User: What is the target, and where is the site?

Expert: It is a helix-turn-helix transcriptional regulator from Providencia, possibly just one domain of it. The site is a largely helical surface, with hydrophobic side chains flanked by acidic ones.

User: Here are the sequences.

Target: MHIAKKKNIYALLGNHLRKARVSKGLSGNELGSIIHLSQQQVSRYELGINKLSLDKLIEIVIFLDIDINEITKIIAKQVEYEKMS

Starting minibinder: HENEEKIELLIMYIILQLLAIFRKFFKKNKKNKKRKIKIIKIFKKLIKALENGDIDSVFEYIREAAEMVGPKKKKKVKKKFKKFLKIFEKFNN

Predicted starting complex, target first:
């Protein structure tokens, strides 16, 4: 029940970041070089397997000039789900 | 446990909302490279201070960030922070 009610916020964030990376024409390796992560670490963050730290999130957002409004929608939705549980 | 996750999401939301005020510095050009680095450094310190509940440092880093922008945006940074501080205090009470 706990797992079924709780969406994996990091999977949602990771998917959005992957789409942004791809739209900018960057490989996972290229992004990893910029933010000092291996290609495998980037992939795990984009899949939500690893919890993306806020430090790395702001680096990616700034470098890729990602639409912050879309990211905050994801977070706001998760906060609403947390209230319901 | 559950409160810890909610606080993490709140900090993330606050940080991103404040960061949005500085978005013009994210555009690719030579002048913005130094500003991107400075913004990242200030916001990393702000994140750590918020996570540690070090309110004095939070105020210092907010003031430091506000100095990067003109009077209108400086006022907006301070206004947004005051709003979020009220929410943050309610959450910790």
């Amino acid at each position: 029940m706990h797992i079924a009610k709780k969406k994996n916020i990091y999977a949602l964030l990771g998917n959005h970041l992957r789409k942004a990376r791809v739209s900018k024409g960057l490989s996972g390796n290229e992004l990893g070089s910029i933010i000092h992560l291996s290609q495998q670490q980037v992939s795990r963050y984009e899949l939500g397997i690893n919890k993306l730290s806020l430090d790395k999130l702001i680096e990616i957002v700034i470098f890729l000039d990602i639409d912050i409004n879309e990211i905050t929608k994801i977070i706001a939705k998760q906060v609403e789900y947390e209230k319901m549980s | 446990h559950e409160n810890e996750e909610k606080i993490e999401l709140l900090i993330m939301y606050i940080i991103l909302q404040l960061l949005a005020i500085f978005r013009k510095f994210f555009k690719k050009n030579k002048k913005n490279k130094k500003r991107k680095i400075k913004i990242i450094k200030i916001f990393k310190k702000l994140i750590k201070a918020l996570e540690n509940g070090d309110i004095d440092s939070v105020f210092e880093y907010i003031r430091e960030a506000a100095e990067m922008v003109g009077p209108k945006k400086k006022k907006k940074v301070k206004k947004k922070f005051k709003k979020f501080l009220k929410i943050f205090e309610k959450f910790n009470n």

Expert: All structures and binding effects here are computed and would need testing in the laboratory. Each candidate changes binder residues in the baseline, the best design so far, which stays in place until something beats it.

User: Is Leu9Ala/Met12Leu/Phe26Lys/Phe43Asp worse at binding than the starting baseline?

Expert: Yes, it is predicted to be far worse, with no reliable docked structure. In the baseline, Leu9 meets target Val79, Met12 meets target Leu54, Leu57 and Ile75, and Phe26 meets target Ile62. Removing so much hydrophobic surface may be the cause.

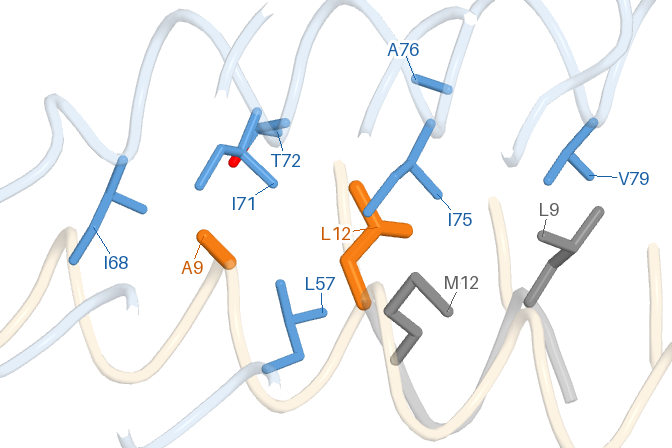
Met12Leu and Leu9Ala near target Leu57, Ile75 and Val79, with old side chains gray, new ones orange and target residues blue. Throughout, dashed lines are the polar contacts of just the one model drawn; the text counts only contacts that most of the models share.

User: Does Glu8Arg/Gln17Glu/Ala20Val/Phe43Leu make the association less stable?

Expert: No, predicted stability is about the same. Position 8 loses its salt bridge to target Lys51, while Glu17 and Val20 settle against target Thr72 and Leu43 against target Ile58. These effects may cancel.

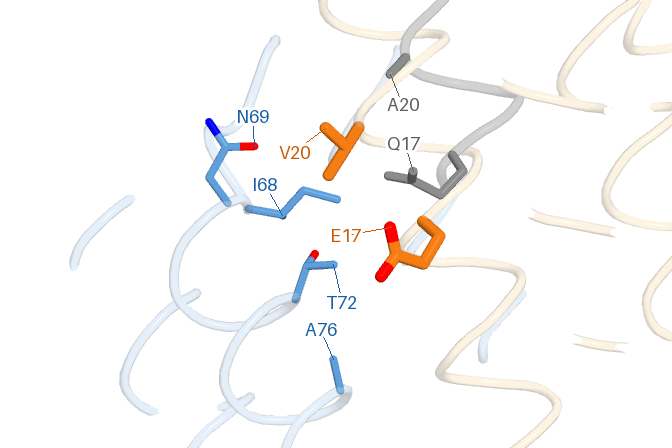
Ala20Val and Gln17Glu near target Ile68 and Thr72.

User: Say whether Tyr13His/Lys44Glu raises binding.

Expert: It doesn't; predicted binding falls sharply, and no dependable complex emerges. Tyr13 normally rests on target Thr72, and Lys44 pairs with target Glu59 beside Asp55. A glutamate facing those two acids would probably be repelled.

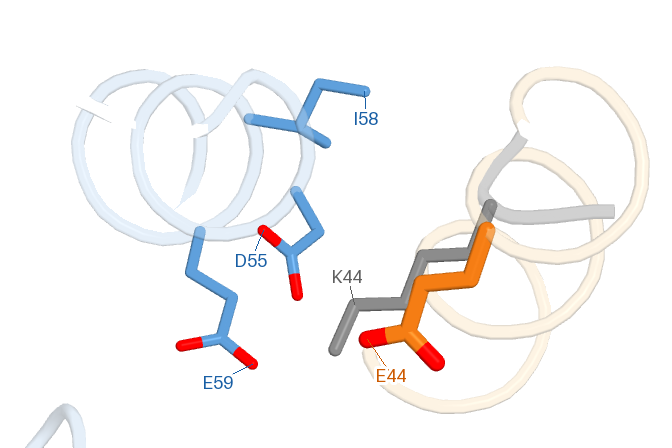
Lys44Glu near target Asp55 and Glu59.

User: Does Ile15Phe/Leu19Phe impair binding?

Expert: Yes, predicted binding is severely impaired, with no convincing fit. The baseline's Ile15 touches target Leu54, and Leu19 nestles among target Ile58, Ile62 and Ile68. Two rings may be too bulky here.

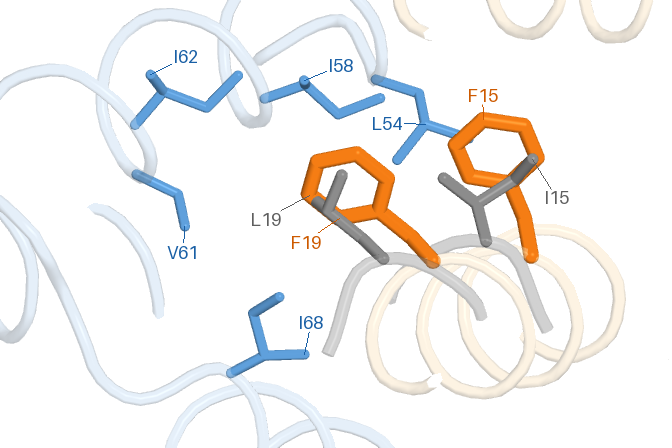
Leu19Phe and Ile15Phe near target Leu54, Ile58 and Ile62.

User: Could Phe26Met/Ile47Leu boost binding?

Expert: No, it is expected to reduce it. Leu47 keeps target Leu54 and Ile58 and adds Asp55, but Met26 only grazes target Ile62, where the ring sat firmly. That loss may outweigh the gain.

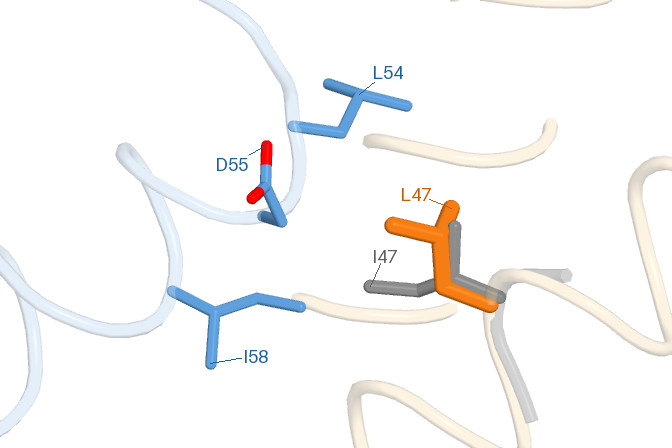
Ile47Leu near target Leu54, Asp55 and Ile58.

User: Does Leu9Asn/Ala20Ser/Phe26Ala/Lys44Asn weaken the interaction?

Expert: Yes, the modelled interaction weakens. Asn9 trades packing on target Val79 for a hydrogen bond to Glu82, Ser20 scarcely reaches target Ile68, and Asn44 loses the bridge to target Glu59. One hydrogen bond seems poor compensation.

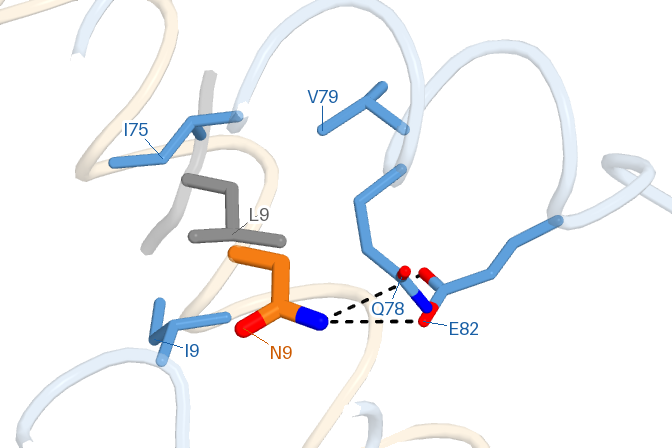
Leu9Asn near target Val79 and Glu82.

User: Is Met12Leu/Tyr13Arg/Leu19Lys/Arg23Lys worse than the baseline?

Expert: Yes, far worse in prediction, with no reliable placement. Lys19 would bring a charge among the target isoleucines that Leu19 covers, which is probably costly. Met12's packing, Tyr13's contact with target Thr72 and Arg23's bridge to target Asp65 are also at stake.

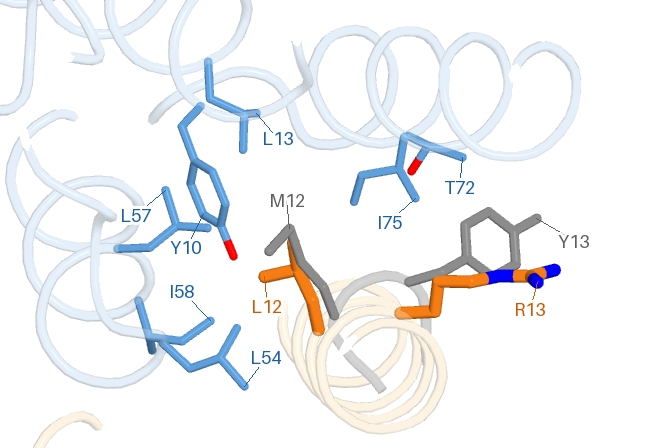
Met12Leu and Tyr13Arg near target Leu54, Thr72 and Ile75.

User: Does Lys6Arg/Leu16Val/Ala20Gly/Lys36Leu destabilize the association?

Expert: Yes, it is computed to be less stable. Val16 adds target Ile75 and Leu36 adds target Phe63, but Gly20 nearly loses target Ile68. Glycine and valine also favor helices less than the residues they replace, which may contribute.

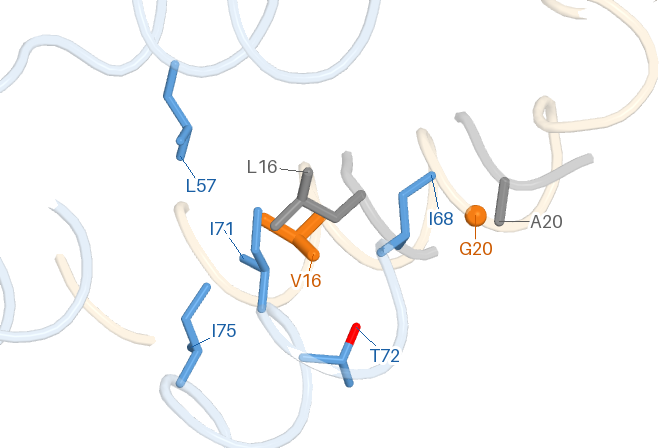
Leu16Val and Ala20Gly near target Ile68, Ile71 and Ile75.

User: Say whether Lys6Glu/Tyr13Leu raises binding.

Expert: It does in the prediction, and this becomes the baseline. Where tyrosine rested only on target Thr72, Leu13 also reaches Ile75, Ala76 and Val79, suggesting a better fit to this nonpolar patch. Glu6 just brushes target Lys83, and binder Lys36 takes over from Arg23 in bridging to target Asp65. Neither change is tested alone.

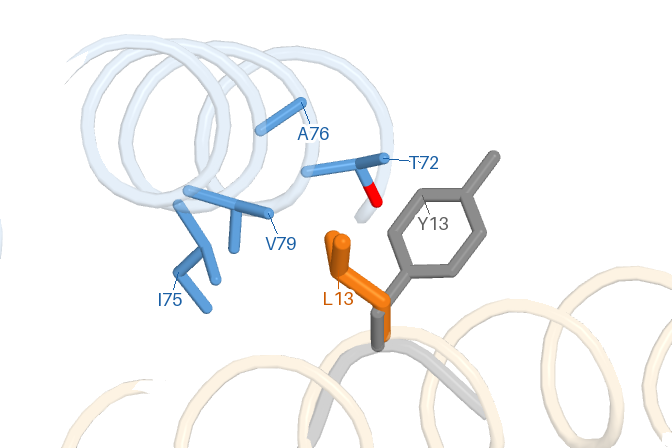
Tyr13Leu near target Thr72, Ile75, Ala76 and Val79.

User: Does Glu8Leu/Leu9Met/Arg23Tyr/Ile40Val impair binding?

Expert: Yes, predicted binding suffers badly, and no dependable structure results. Leucine cannot keep Glu8's bridge to target Lys51, and tyrosine is unlikely to reproduce Arg23's hydrogen bonds to the backbone of target Val61 and Ile66. The cause remains uncertain.

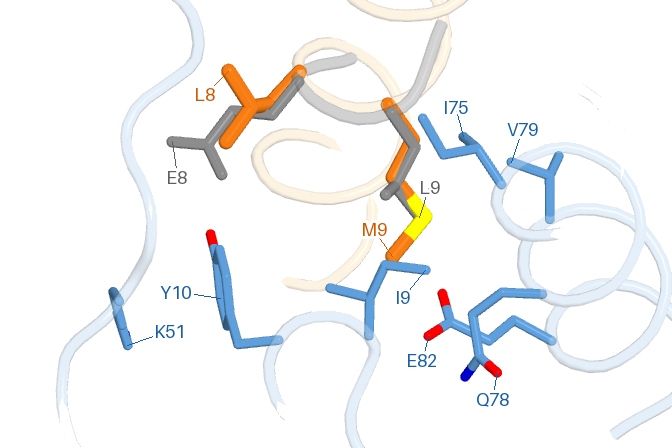
Leu9Met and Glu8Leu near target Lys51, Ile75 and Val79.

User: Could Glu8Lys/Ile15Phe/Lys36Ala/Ile47Lys boost binding?

Expert: No, a large drop is predicted, with no convincing complex. Lys8 would face target Lys51, Ala36 cannot bridge to target Asp65, and a ring and a charge replace two isoleucines on target Leu54. Any of these could hurt.

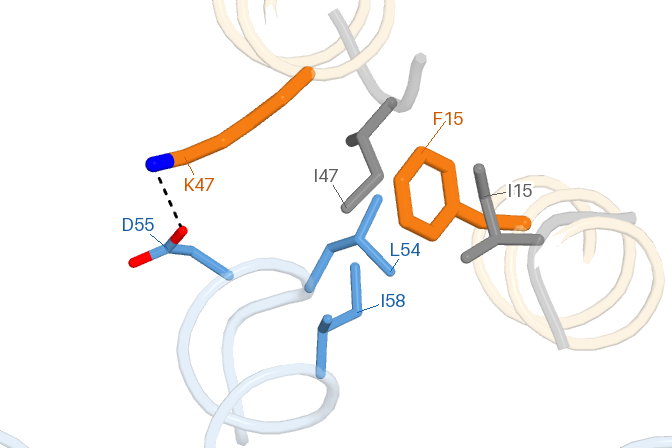
Ile15Phe and Ile47Lys near target Leu54 and Ile58.

User: Does Glu8Leu/Leu9Arg/Leu13Met/Lys36Arg weaken the interaction?

Expert: Yes, the computed interaction is far weaker. Arg9 bridges to target Glu82 but abandons Ile75, Gln78 and Val79. Met13 loses target Ala76 and Val79, while Leu8 and Arg36 make no lasting contact. The new bridge apparently cannot repay these losses.

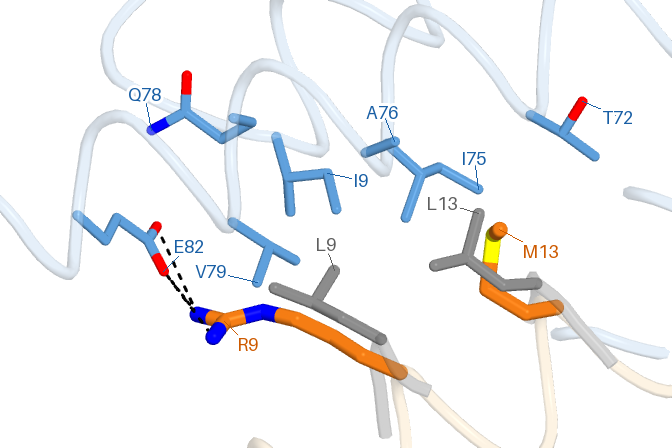
Leu9Arg and Leu13Met near target Ile75, Val79 and Glu82.

User: Is Leu13Ile/Leu16Phe/Phe43Tyr/Lys44Arg worse than the baseline?

Expert: Yes, it is predicted to be far worse. Phe16 spreads from target Ile68 and Ile71 to Leu54, Ile58 and their neighbors, but binder Ile15 loses those last two partners, perhaps through crowding. Ile13 loses target Thr72 and Val79. Arg44 adds a bridge to target Asp55 but approaches the like-charged Lys56.

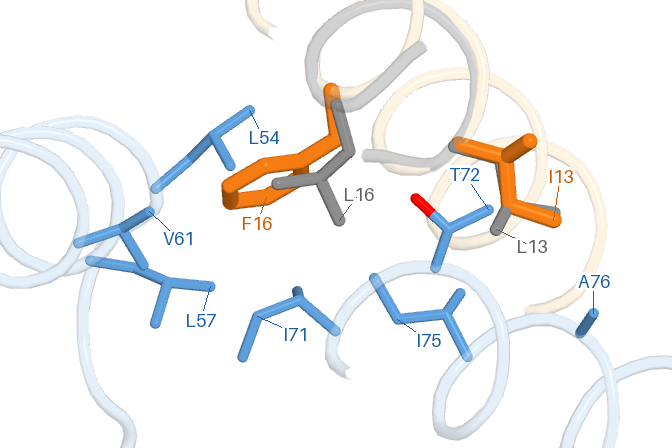
Leu16Phe and Leu13Ile near target Leu54, Ile71 and Ile75.

User: Does Glu5Phe/Ile40Val/Lys75Asp/Glu89Ile make the association less stable?

Expert: No, it is predicted to become more stable, and all four changes enter the baseline. Glu5 sat near the like-charged target Glu82, whereas Phe5 lies against target Ile9, Gln78 and Glu82. Val40 keeps the same partners, and binder positions 75 and 89 make no lasting contact. Swapping repulsion for packing is a plausible explanation, though Phe5 is not isolated.

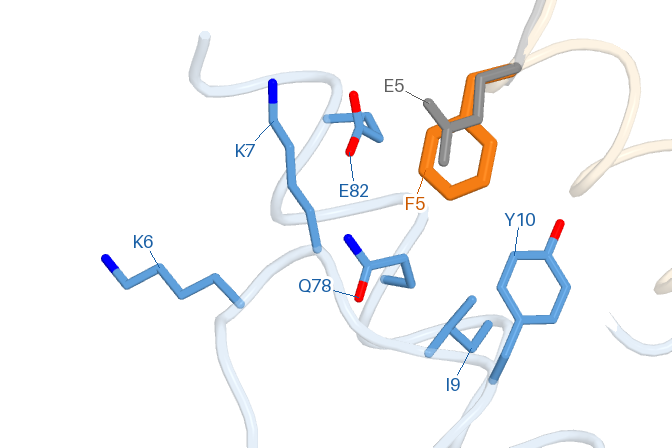
Glu5Phe near target Ile9, Gln78 and Glu82.

User: Say whether Glu2Gln/Met12Leu raises binding.

Expert: It doesn't; it lowers predicted binding. Position 2 stays clear of the target, and Leu12 keeps target Leu54 and Ile75 while adding Leu57. Binder Leu13 and Ile15 lose contacts, so branching may disturb neighbors, but the contacts give no clear answer.

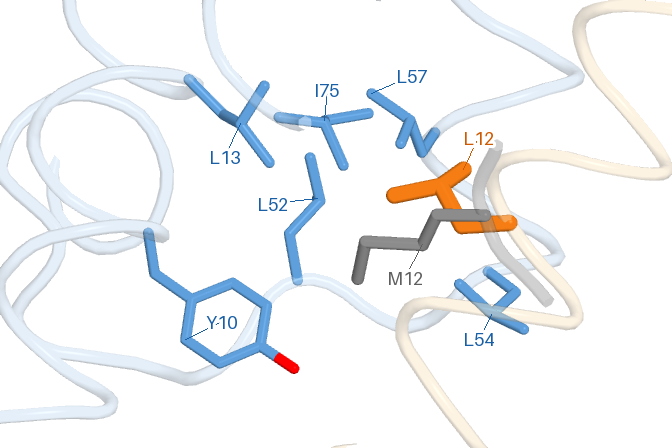
Met12Leu near target Leu54, Leu57 and Ile75.

User: Does Gln17Lys/Ile47Ala impair binding?

Expert: No, predicted binding is left about intact, so the baseline stays. Lys17 only skims target Thr72. Ala47 keeps target Leu54 but loses Asp55 and Ile58. Binder Phe43 now meets target Ile58, perhaps compensating.

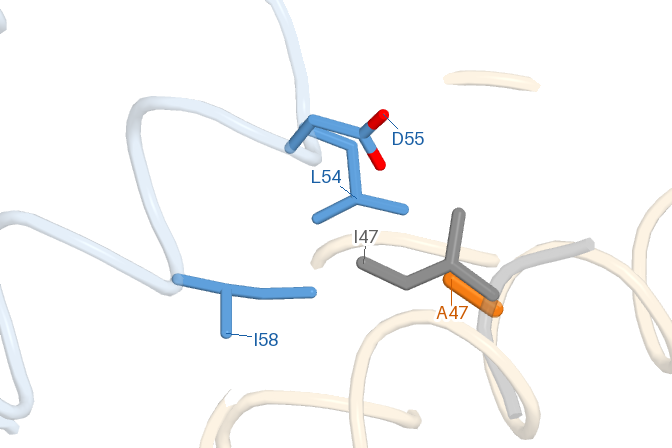
Ile47Ala near target Leu54, Asp55 and Ile58.

User: Could Phe5Leu/Leu13Phe/Arg23Leu/Lys36Leu boost binding?

Expert: No, it is expected to reduce it. Leu5 loses most of the ring's packing, and Phe13 trades target Ile75 and Ala76 for Thr72. Leu23 and Leu36 forfeit hydrogen bonds to the target backbone, and the latter's bridge to target Asp65 goes too. This polar edge probably needs more than hydrophobic bulk.

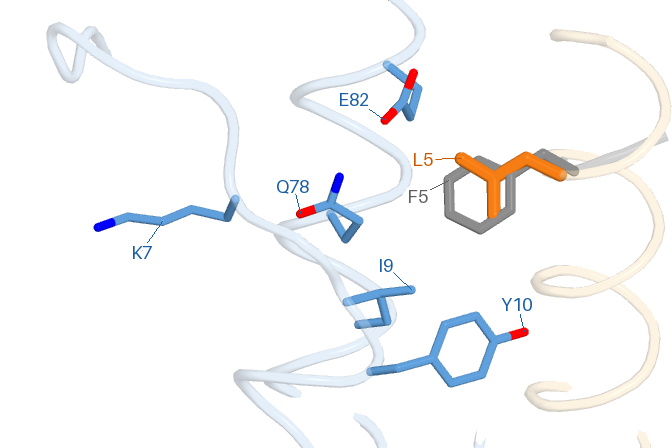
Phe5Leu near target Ile9, Gln78 and Glu82.

User: Which design is best overall?

Expert: The one carrying Glu5Phe/Lys6Glu/Tyr13Leu/Ile40Val/Lys75Asp/Glu89Ile, which is predicted to bind better than the start through a confidently modelled interface.

Final sequence: HENEFEIELLIMLIILQLLAIFRKFFKKNKKNKKRKIKIVKIFKKLIKALENGDIDSVFEYIREAAEMVGPKKKDKVKKKFKKFLKIFIKFNN

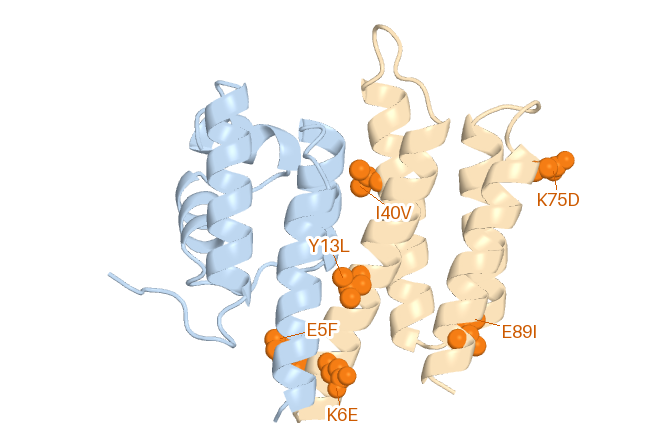
The final complex, with the target pale blue, the binder pale orange and side chains that differ from the start as orange spheres.

User: What does this target want from a binder?

Expert: The predictions favor a nonpolar stripe along the binder's first helix. Leu9, Met12 and Leu13 cover the area around target Ile75, while Ile15, Leu16 and Leu19 cover target Leu54, Ile58, Ile62, Ile68 and Ile71. Phe5 caps one end, and Val40 adds packing from the second helix, where position 47 can tolerate alanine.

They also favor basic residues along the acidic rim: Arg23 and Lys36 to hydrogen-bond to the backbone around target Asp65, and Lys44 to pair with target Glu59.

They disfavor rings at binder positions 13, 15, 16 and 19, polar or charged residues at 9, 13 and 19, and acids facing target Glu59 or Glu82. Because the changes come in groups, each of these single-position preferences is an inference.